Pairing a minibinder with a strand of dehydrogenase/reductase SDR family member 6

This site on dehydrogenase/reductase SDR family member 6 poses a double chemical problem: an exposed strand needs backbone hydrogen bonds, while the hydrophobic surface beside it, fringed with charges, needs side chains that fit. The starting 63-residue minibinder meets it with a strand and a helix. All structures and outcomes here are computed predictions, untested by experiment.

Target sequence: MGRLDGKVIILTAAAQGIGQAAALAFAREGAKVIATDINESKLQELEKYPGIQTRVLDVTKKKQIDQFANEVERVDVLFNVAGVCLDSPGWRAVE

Starting binder: MPLEVKYILYIDKDDINGWHPPPPSEKGPHYEIYIYVDKDMSEEDIRYIIEKIIKIVKFILKQ

The two are predicted to dock like this:
């Protein structure tokens, strides 16, 4: 079991770059990772790694955010990798 | 989703600036990462996760 065993971590923009690297690293340490992005094909590459679940999610769409929030029982960390943005509009509405 | 704590990392090619909102952003190549953490998480776990993210970002930006 890893250092993050028992943790549930959600990442956005997880199909590439920083989000992808973080998803792999957290899963390697035992976390349950929910990797989200709008790019389905690149996300699918992550499904083969133990501990990673994927979800195609457009964080600009409130209905998708609300539905996703209802499906997740608990979350310890939300890691929102976005461009230059002072607010994450969708995420505030989900709370 | 009982997320109550918010951290913002400002990332550019040379530095990563810390764990609460800096001044309004300017131009230039930078990223903002918003980190929301459950209120019941231990400070030790929070620190570990944040430090790990910083290490990952530095590695990717340096190639």
């Amino acid at each position: 079991m890893g250092r993050l065993d028992g943790k549930v971590i959600i990442l956005t923009a997880a199909a590439q770059g920083i989000g992808q690297a973080a998803a792999l690293a957290f899963a390697r340490e035992g976390a349950k990772v929910i990797a989200t992005d709008i790019n389905e094909s690149k996300l699918q590459e992550l499904e083969k790694y133990p501990g990673i679940q994927t979800r195609v999610l457009d964080v600009t769409k409130k209905k998708q955010i609300d539905q996703f929030a209802n499906e997740v029982e608990r979350v310890d960390v939300l890691f929102n990798v976005a461009g230059v943005c002072l607010d994450s509009p969708g995420w505030r509405a989900v709370e | 989703m009982p997320l109550e704590v918010k951290y913002i990392l400002y990332i550019d090619k040379d530095d990563i600036n810390g764990w609460h909102p800096p001044p309004p952003s300017e131009k230039g190549p930078h990223y903002e990462i918003y980190i929301y953490v459950d209120k019941d998480m231990s400070e030790e776990d929070i620190r570990y996760i944040i430090e790990k993210i910083i290490k990952i970002v530095k590695f990717i930006l340096k190639q």

Swaps always refer to the binder, and each step alters the parent sequence, the best design so far.

1. Problem: M1S changes a terminal residue that grazes target Glu95, and I53T a helix residue against target Phe26 and Phe79. Would this variant outcompete the parent sequence?

Solution: Yes, it is predicted to, and both swaps carry forward. Ser1 makes no lasting contact, and Thr53 keeps only target Phe79. A smaller side chain may fit better there, though either swap could be responsible.

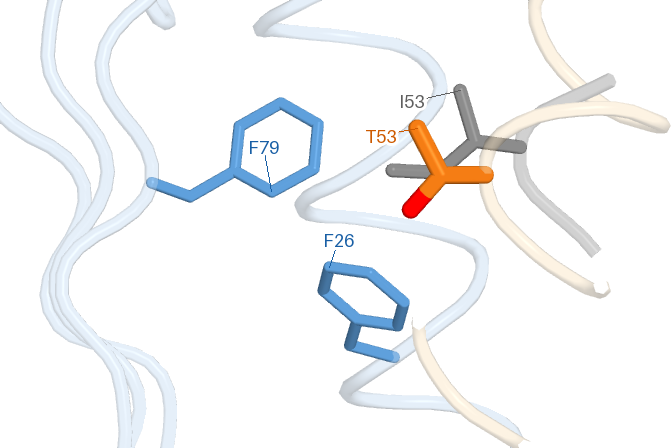
I53T beside target Phe26 and Phe79, with the old side chain gray, the new one orange and target residues blue. Throughout, dashed lines are the polar contacts of just the one model drawn; the text follows the consensus of the predictions, so the two can differ.

2. Problem: I35R changes a strand residue on target Phe79, I60V a helix residue on target Ile18 and Ala21, and I8M and E26G noncontacting positions. Is predicted binding increased, decreased or unchanged?

Solution: Greatly decreased, so the parent stays. The variant cannot be placed reliably. Forcing a charged arginine against a hydrophobic surface is a likely cause.

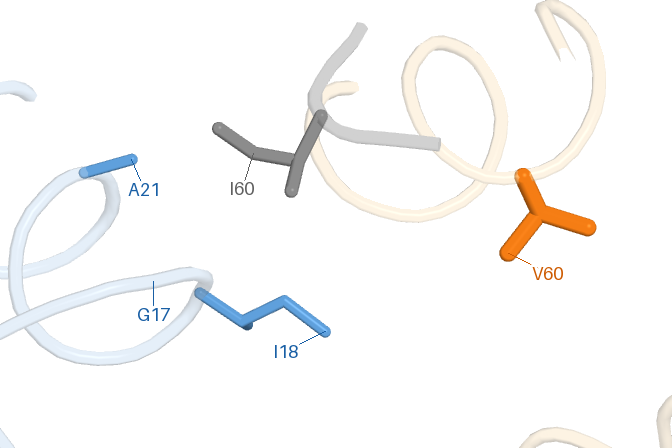
I60V near target Gly17, Ile18 and Ala21, overlaid on the parent's pose.

3. Problem: E32D and D38L alter strand and loop residues whose backbones bond to target Ala82 and Asp76, respectively; I8M and P22I lie off the interface. Is this a poorer binder?

Solution: Yes, it is predicted to be poorer and is dropped. Both backbone bonds survive and Leu38 adds target Val75, but binder Asp45 stops resting against target Lys7. These contacts do not clearly explain the loss.

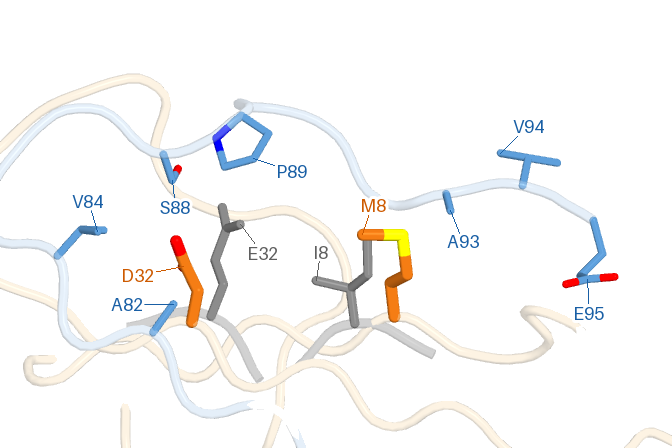
E32D and I8M, with target residues including Ala82 and Val84.

4. Problem: H30Y, Y34E and I35L all lie on the pairing strand, where His30 touches target Val84, Tyr34 bonds to target Asn80 through the backbone, and Ile35 meets target Phe79. Would the variant outcompete its parent?

Solution: Yes, it is expected to, and all three are kept. Tyr30 contacts target Cys85 and pairs with its backbone. Glu34 adds another hydrogen bond to target Asn80 and touches Ala82, while Leu35 retains target Phe79. Longer strand pairing and the extra polar bond plausibly both help.

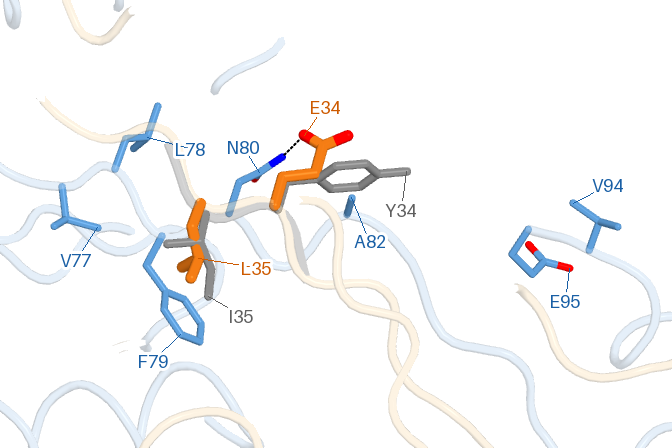
Y34E and I35L, with target residues including Phe79, Asn80 and Ala82.

5. Problem: P29Q changes a loop residue grazing target Cys85 to Asp87. I33P, E34R and Y36I change strand residues contacting target Phe79 and Val81, Asn80 and Ala82, and Leu78, respectively. How is predicted binding affected?

Solution: It falls sharply, and the parent stays. The binder shifts, Pro33 loses target Val81, Arg34 keeps only its backbone bond, and Tyr30 unpairs from target Cys85. Proline, rigid and lacking an amide hydrogen, probably distorts the strand.

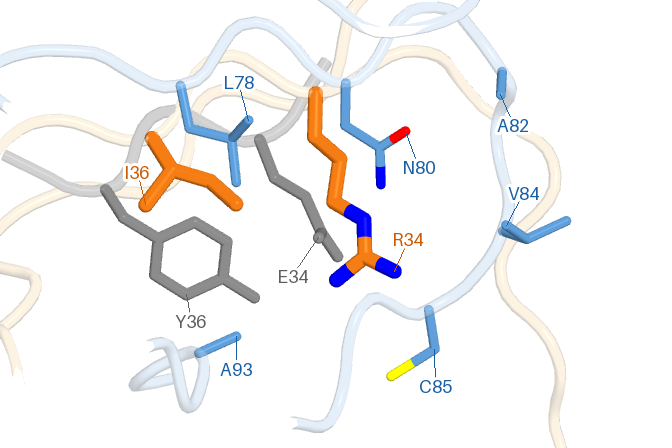
E34R and Y36I, with target residues including Leu78, Asn80 and Ala82.

6. Problem: M41V shortens a loop residue on target Asp76 and Val77. In the helix, Y48I and K52L replace the hydrogen-bond and salt-bridge partners of target Glu29, and V57A trims a residue on target Ile18. Is this a poorer binder?

Solution: No, it is predicted to be better and becomes the parent. Ile48 retains target Arg3 and Leu4, Leu52 target Phe26, and Val41 target Asp76. Ala57 only brushes target Ile18, which binder Ile33 now reaches. Hydrophobic fit may outweigh the lost polar bonds, for which water competes.

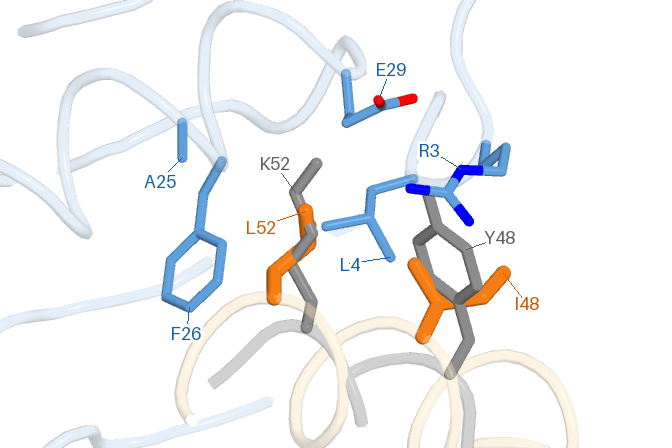
K52L and Y48I with target Arg3, Leu4, Ala25, Phe26 and Glu29.

7. Problem: D15T and S25E in loops, and K62N in the helix, replace residues without lasting target contacts. Would this variant outcompete the parent sequence?

Solution: Yes, in the prediction, and all three carry forward. The new residues also stay clear of the target, so contacts do not explain the gain.

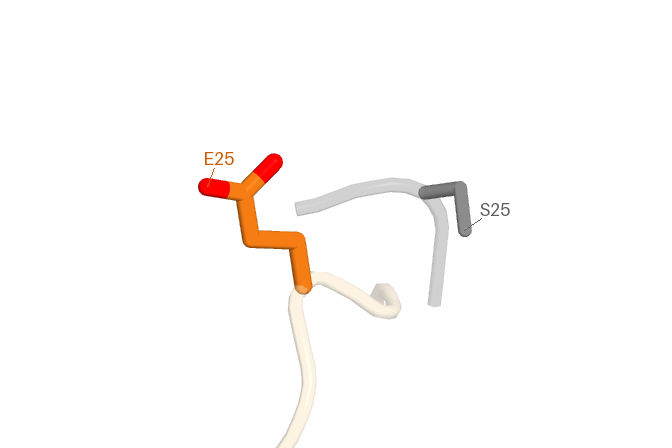
S25E, with the earlier binder overlaid on the new pose and no target residue close enough to draw.

8. Problem: Y36F alters the strand partner of target Leu78, A57V enlarges the residue brushing target Ile18, and S1Q and R47K are noncontacting. Classify the predicted effect on binding.

Solution: Decreased, and none is kept. Phe36 preserves tyrosine's contacts. Val57 settles against target Ile18 while binder Ile33 loses it, suggesting that the two compete for space.

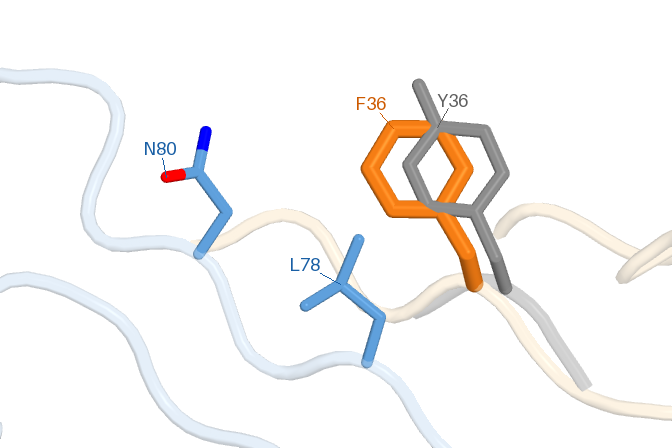
Y36F beside target Leu78 and Asn80.

9. Problem: T53I and A57V restore the starting helix residues, where Thr53 touches target Phe79 and Ala57 grazes target Ile18. Is this a poorer binder?

Solution: Yes, as modelled, so the parent stays. Ile53 regains target Phe26 and Val57 meets target Ile18, but binder Ile33 loses both Ile18 and Val81 of the target. Added helix bulk may hold that strand side chain away.

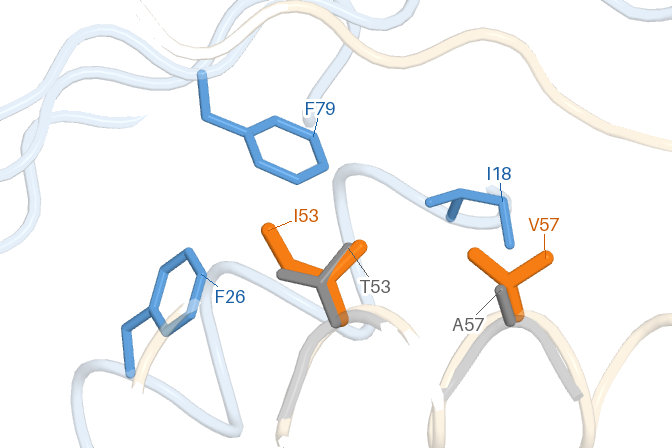
T53I and A57V with target Ile18, Phe26 and Phe79.

10. Problem: Y36F removes a hydroxyl from the ring on target Leu78, alongside the noncontacting V5R and R47Q. Would the variant outcompete its parent?

Solution: Plausibly not; they are predicted to be evenly matched, and the parent stays. Phe36 keeps the same contacts, so the hydroxyl seems dispensable.

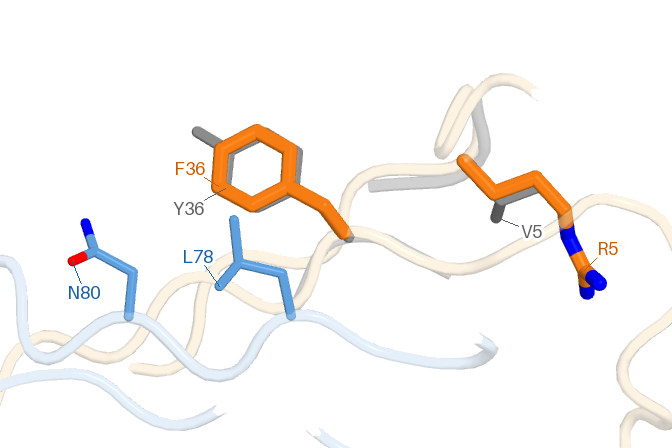
Y36F and V5R, with target Leu78 and Asn80.

11. Problem: E32T changes a strand residue paired with target Ala82 and Gly83, V37M one touching target Val77, and T53R the helix residue on target Phe79. Does predicted binding rise, fall or hold?

Solution: It falls steeply, and the swaps are discarded. No dependable arrangement emerges. Burying a long, charged arginine at 53 is a plausible cause, though the other swaps may contribute.

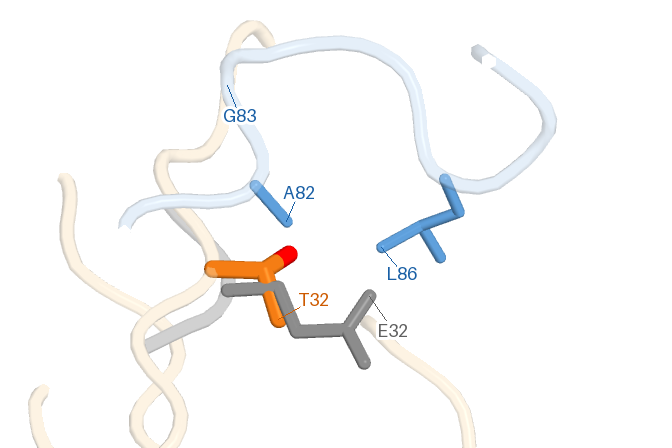
E32T with target Ala82, Gly83 and Leu86.

12. Problem: Y36F, against target Leu78, now accompanies E44K, a charge reversal at a noncontacting helix position. Is this a poorer binder?

Solution: No, it is predicted to be equivalent, and the parent remains. Phe36 holds target Leu78 and Lys44 finds no partner, which probably explains the indifference.

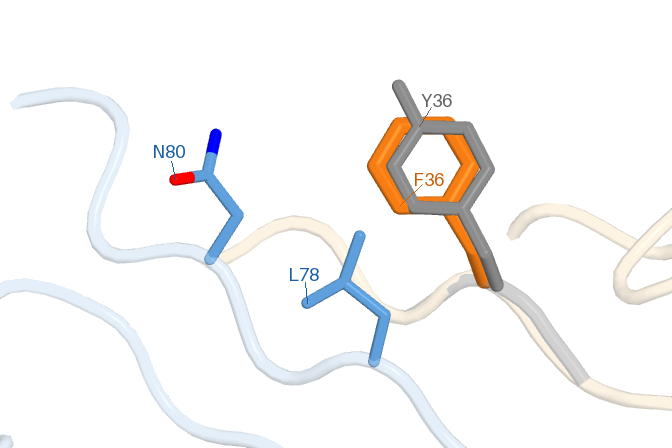
Y36F with target Leu78 and Asn80.

13. Problem: Y30F alters the strand partner of target Cys85, and Y31W its neighbor on target Ile18 and Val84. V41Y enlarges a loop residue on target Asp76, and I48Y a helix residue on target Arg3 and Leu4. Would this variant outcompete the parent sequence?

Solution: No, it is expected to lose badly and is dropped. Trp31, Tyr41 and Tyr48 all gain contacts and Phe30 keeps its own, but binder Asp38 loses its backbone bond to target Asp76, and binder Pro29 leaves target Leu86. The larger rings may pry up both ends of the strand.

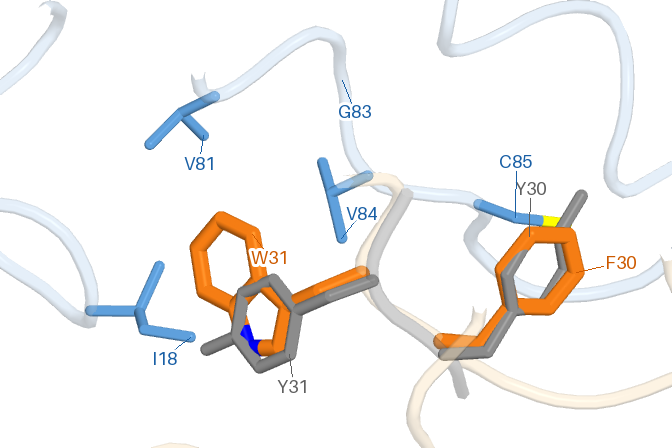
Y30F and Y31W with target Ile18, Val81, Gly83, Val84 and Cys85.

14. Problem: L3K changes a loop residue on target Val75, Y30H the partner of target Cys85, A57L the residue grazing target Ile18, and R47N a noncontacting position. Classify the predicted effect on binding.

Solution: Greatly decreased, so the parent stays. His30 preserves the pairing, but Lys3 abandons target Val75 and Leu57 rests on target Ile18. Lost hydrophobic contact and crowding at 57 may both contribute.

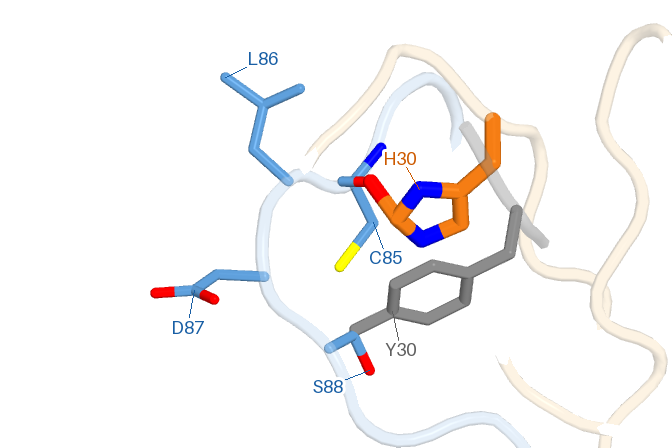
Y30H with target Cys85, Leu86, Asp87 and Ser88.

15. Problem: Y36W enlarges the ring on target Leu78, T53V removes a hydroxyl beside target Phe79, G28I changes a loop residue grazing target Cys85, and E44W is noncontacting. Is this a poorer binder?

Solution: No, its computed binding is about equal, and the parent stays. Trp36 keeps target Leu78, Val53 adds target Phe26, and binder Ile33 loses target Val81. Valine is close to threonine in size, so size may matter more than polarity at 53.

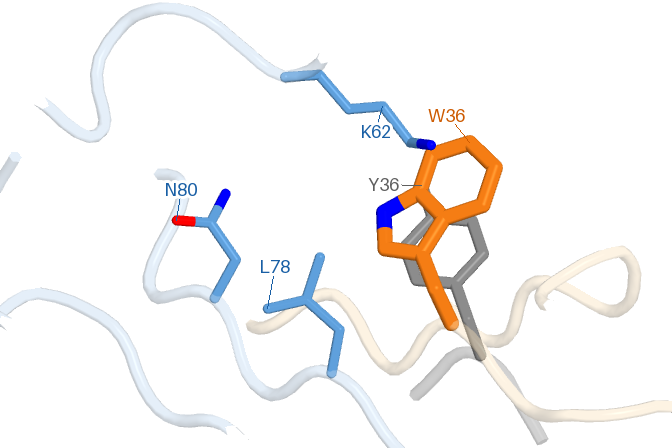
Y36W with target Lys62, Leu78 and Asn80.

16. Problem: E51D shortens a helix residue brushing target Arg3, and I8T changes a noncontacting strand residue. Would the variant outcompete its parent?

Solution: Plausibly not; they look evenly matched in the prediction, and neither swap is kept. Neither new residue engages the target, and there was probably little to lose.

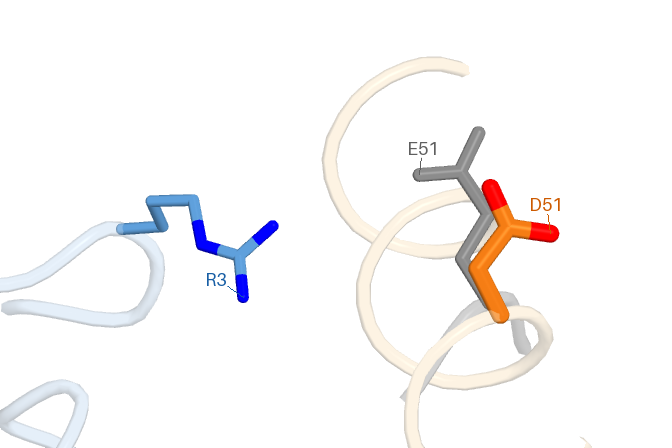
E51D beside target Arg3.

17. Problem: S1M, P2N and P22K change noncontacting loop residues, while A57V enlarges the residue grazing target Ile18. Is predicted binding increased, decreased or unchanged?

Solution: Decreased, so the parent stays. Met1 reaches target Ala69 and Val75, but Val57 again meets target Ile18 as binder Ile33 loses it. The repetition implicates valine, although that swap is never made alone.

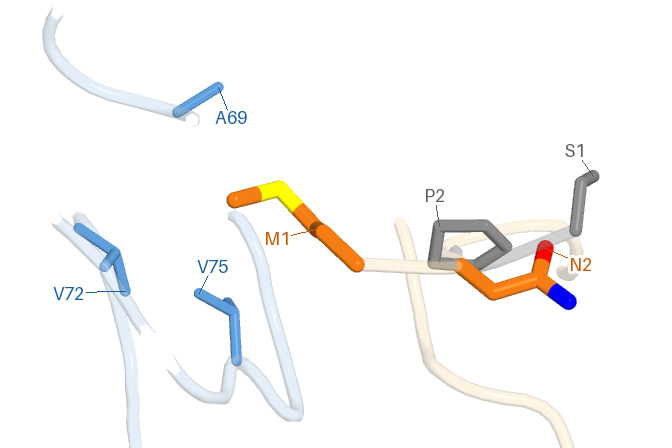
S1M and P2N with target Ala69, Val72 and Val75, the earlier binder overlaid on the new pose.

The best design carries the swaps of steps 1, 4, 6 and 7 and is predicted to bind far better than the start.

Final binder: SPLEVKYILYIDKDTINGWHPPPPEEKGPYYEIELYVDKDVSEEDIRIIIELTIKIAKFILNQ

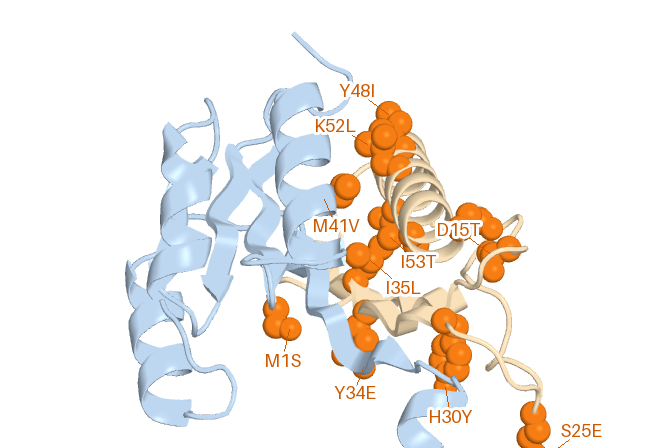
The final complex, target pale blue and binder pale orange, with side chains that differ from the start as orange spheres.

The predictions favor a binder strand, Tyr30 through Asp38, paired with the target backbone from Cys85 to Asp76. It offers hydrophobic Ile33 and Leu35 to target Phe79, polar Glu34 to target Asn80, and an aromatic residue at 36 to target Leu78. On the helix, they favor aliphatic residues at 48, 49, 52, 56 and 60, threonine or valine at 53, and alanine at 57, which seems to leave Ile33 room to reach target Ile18. At the edges, binder Leu3 covers target Val75 and binder Asp45 forms a salt bridge with target Lys7. Although grouped swaps leave individual causes uncertain, the predictions argue against proline in the pairing strand, charges at 3, 35 or 53, and extra bulk at 31, 41 or 57, even when it adds contacts.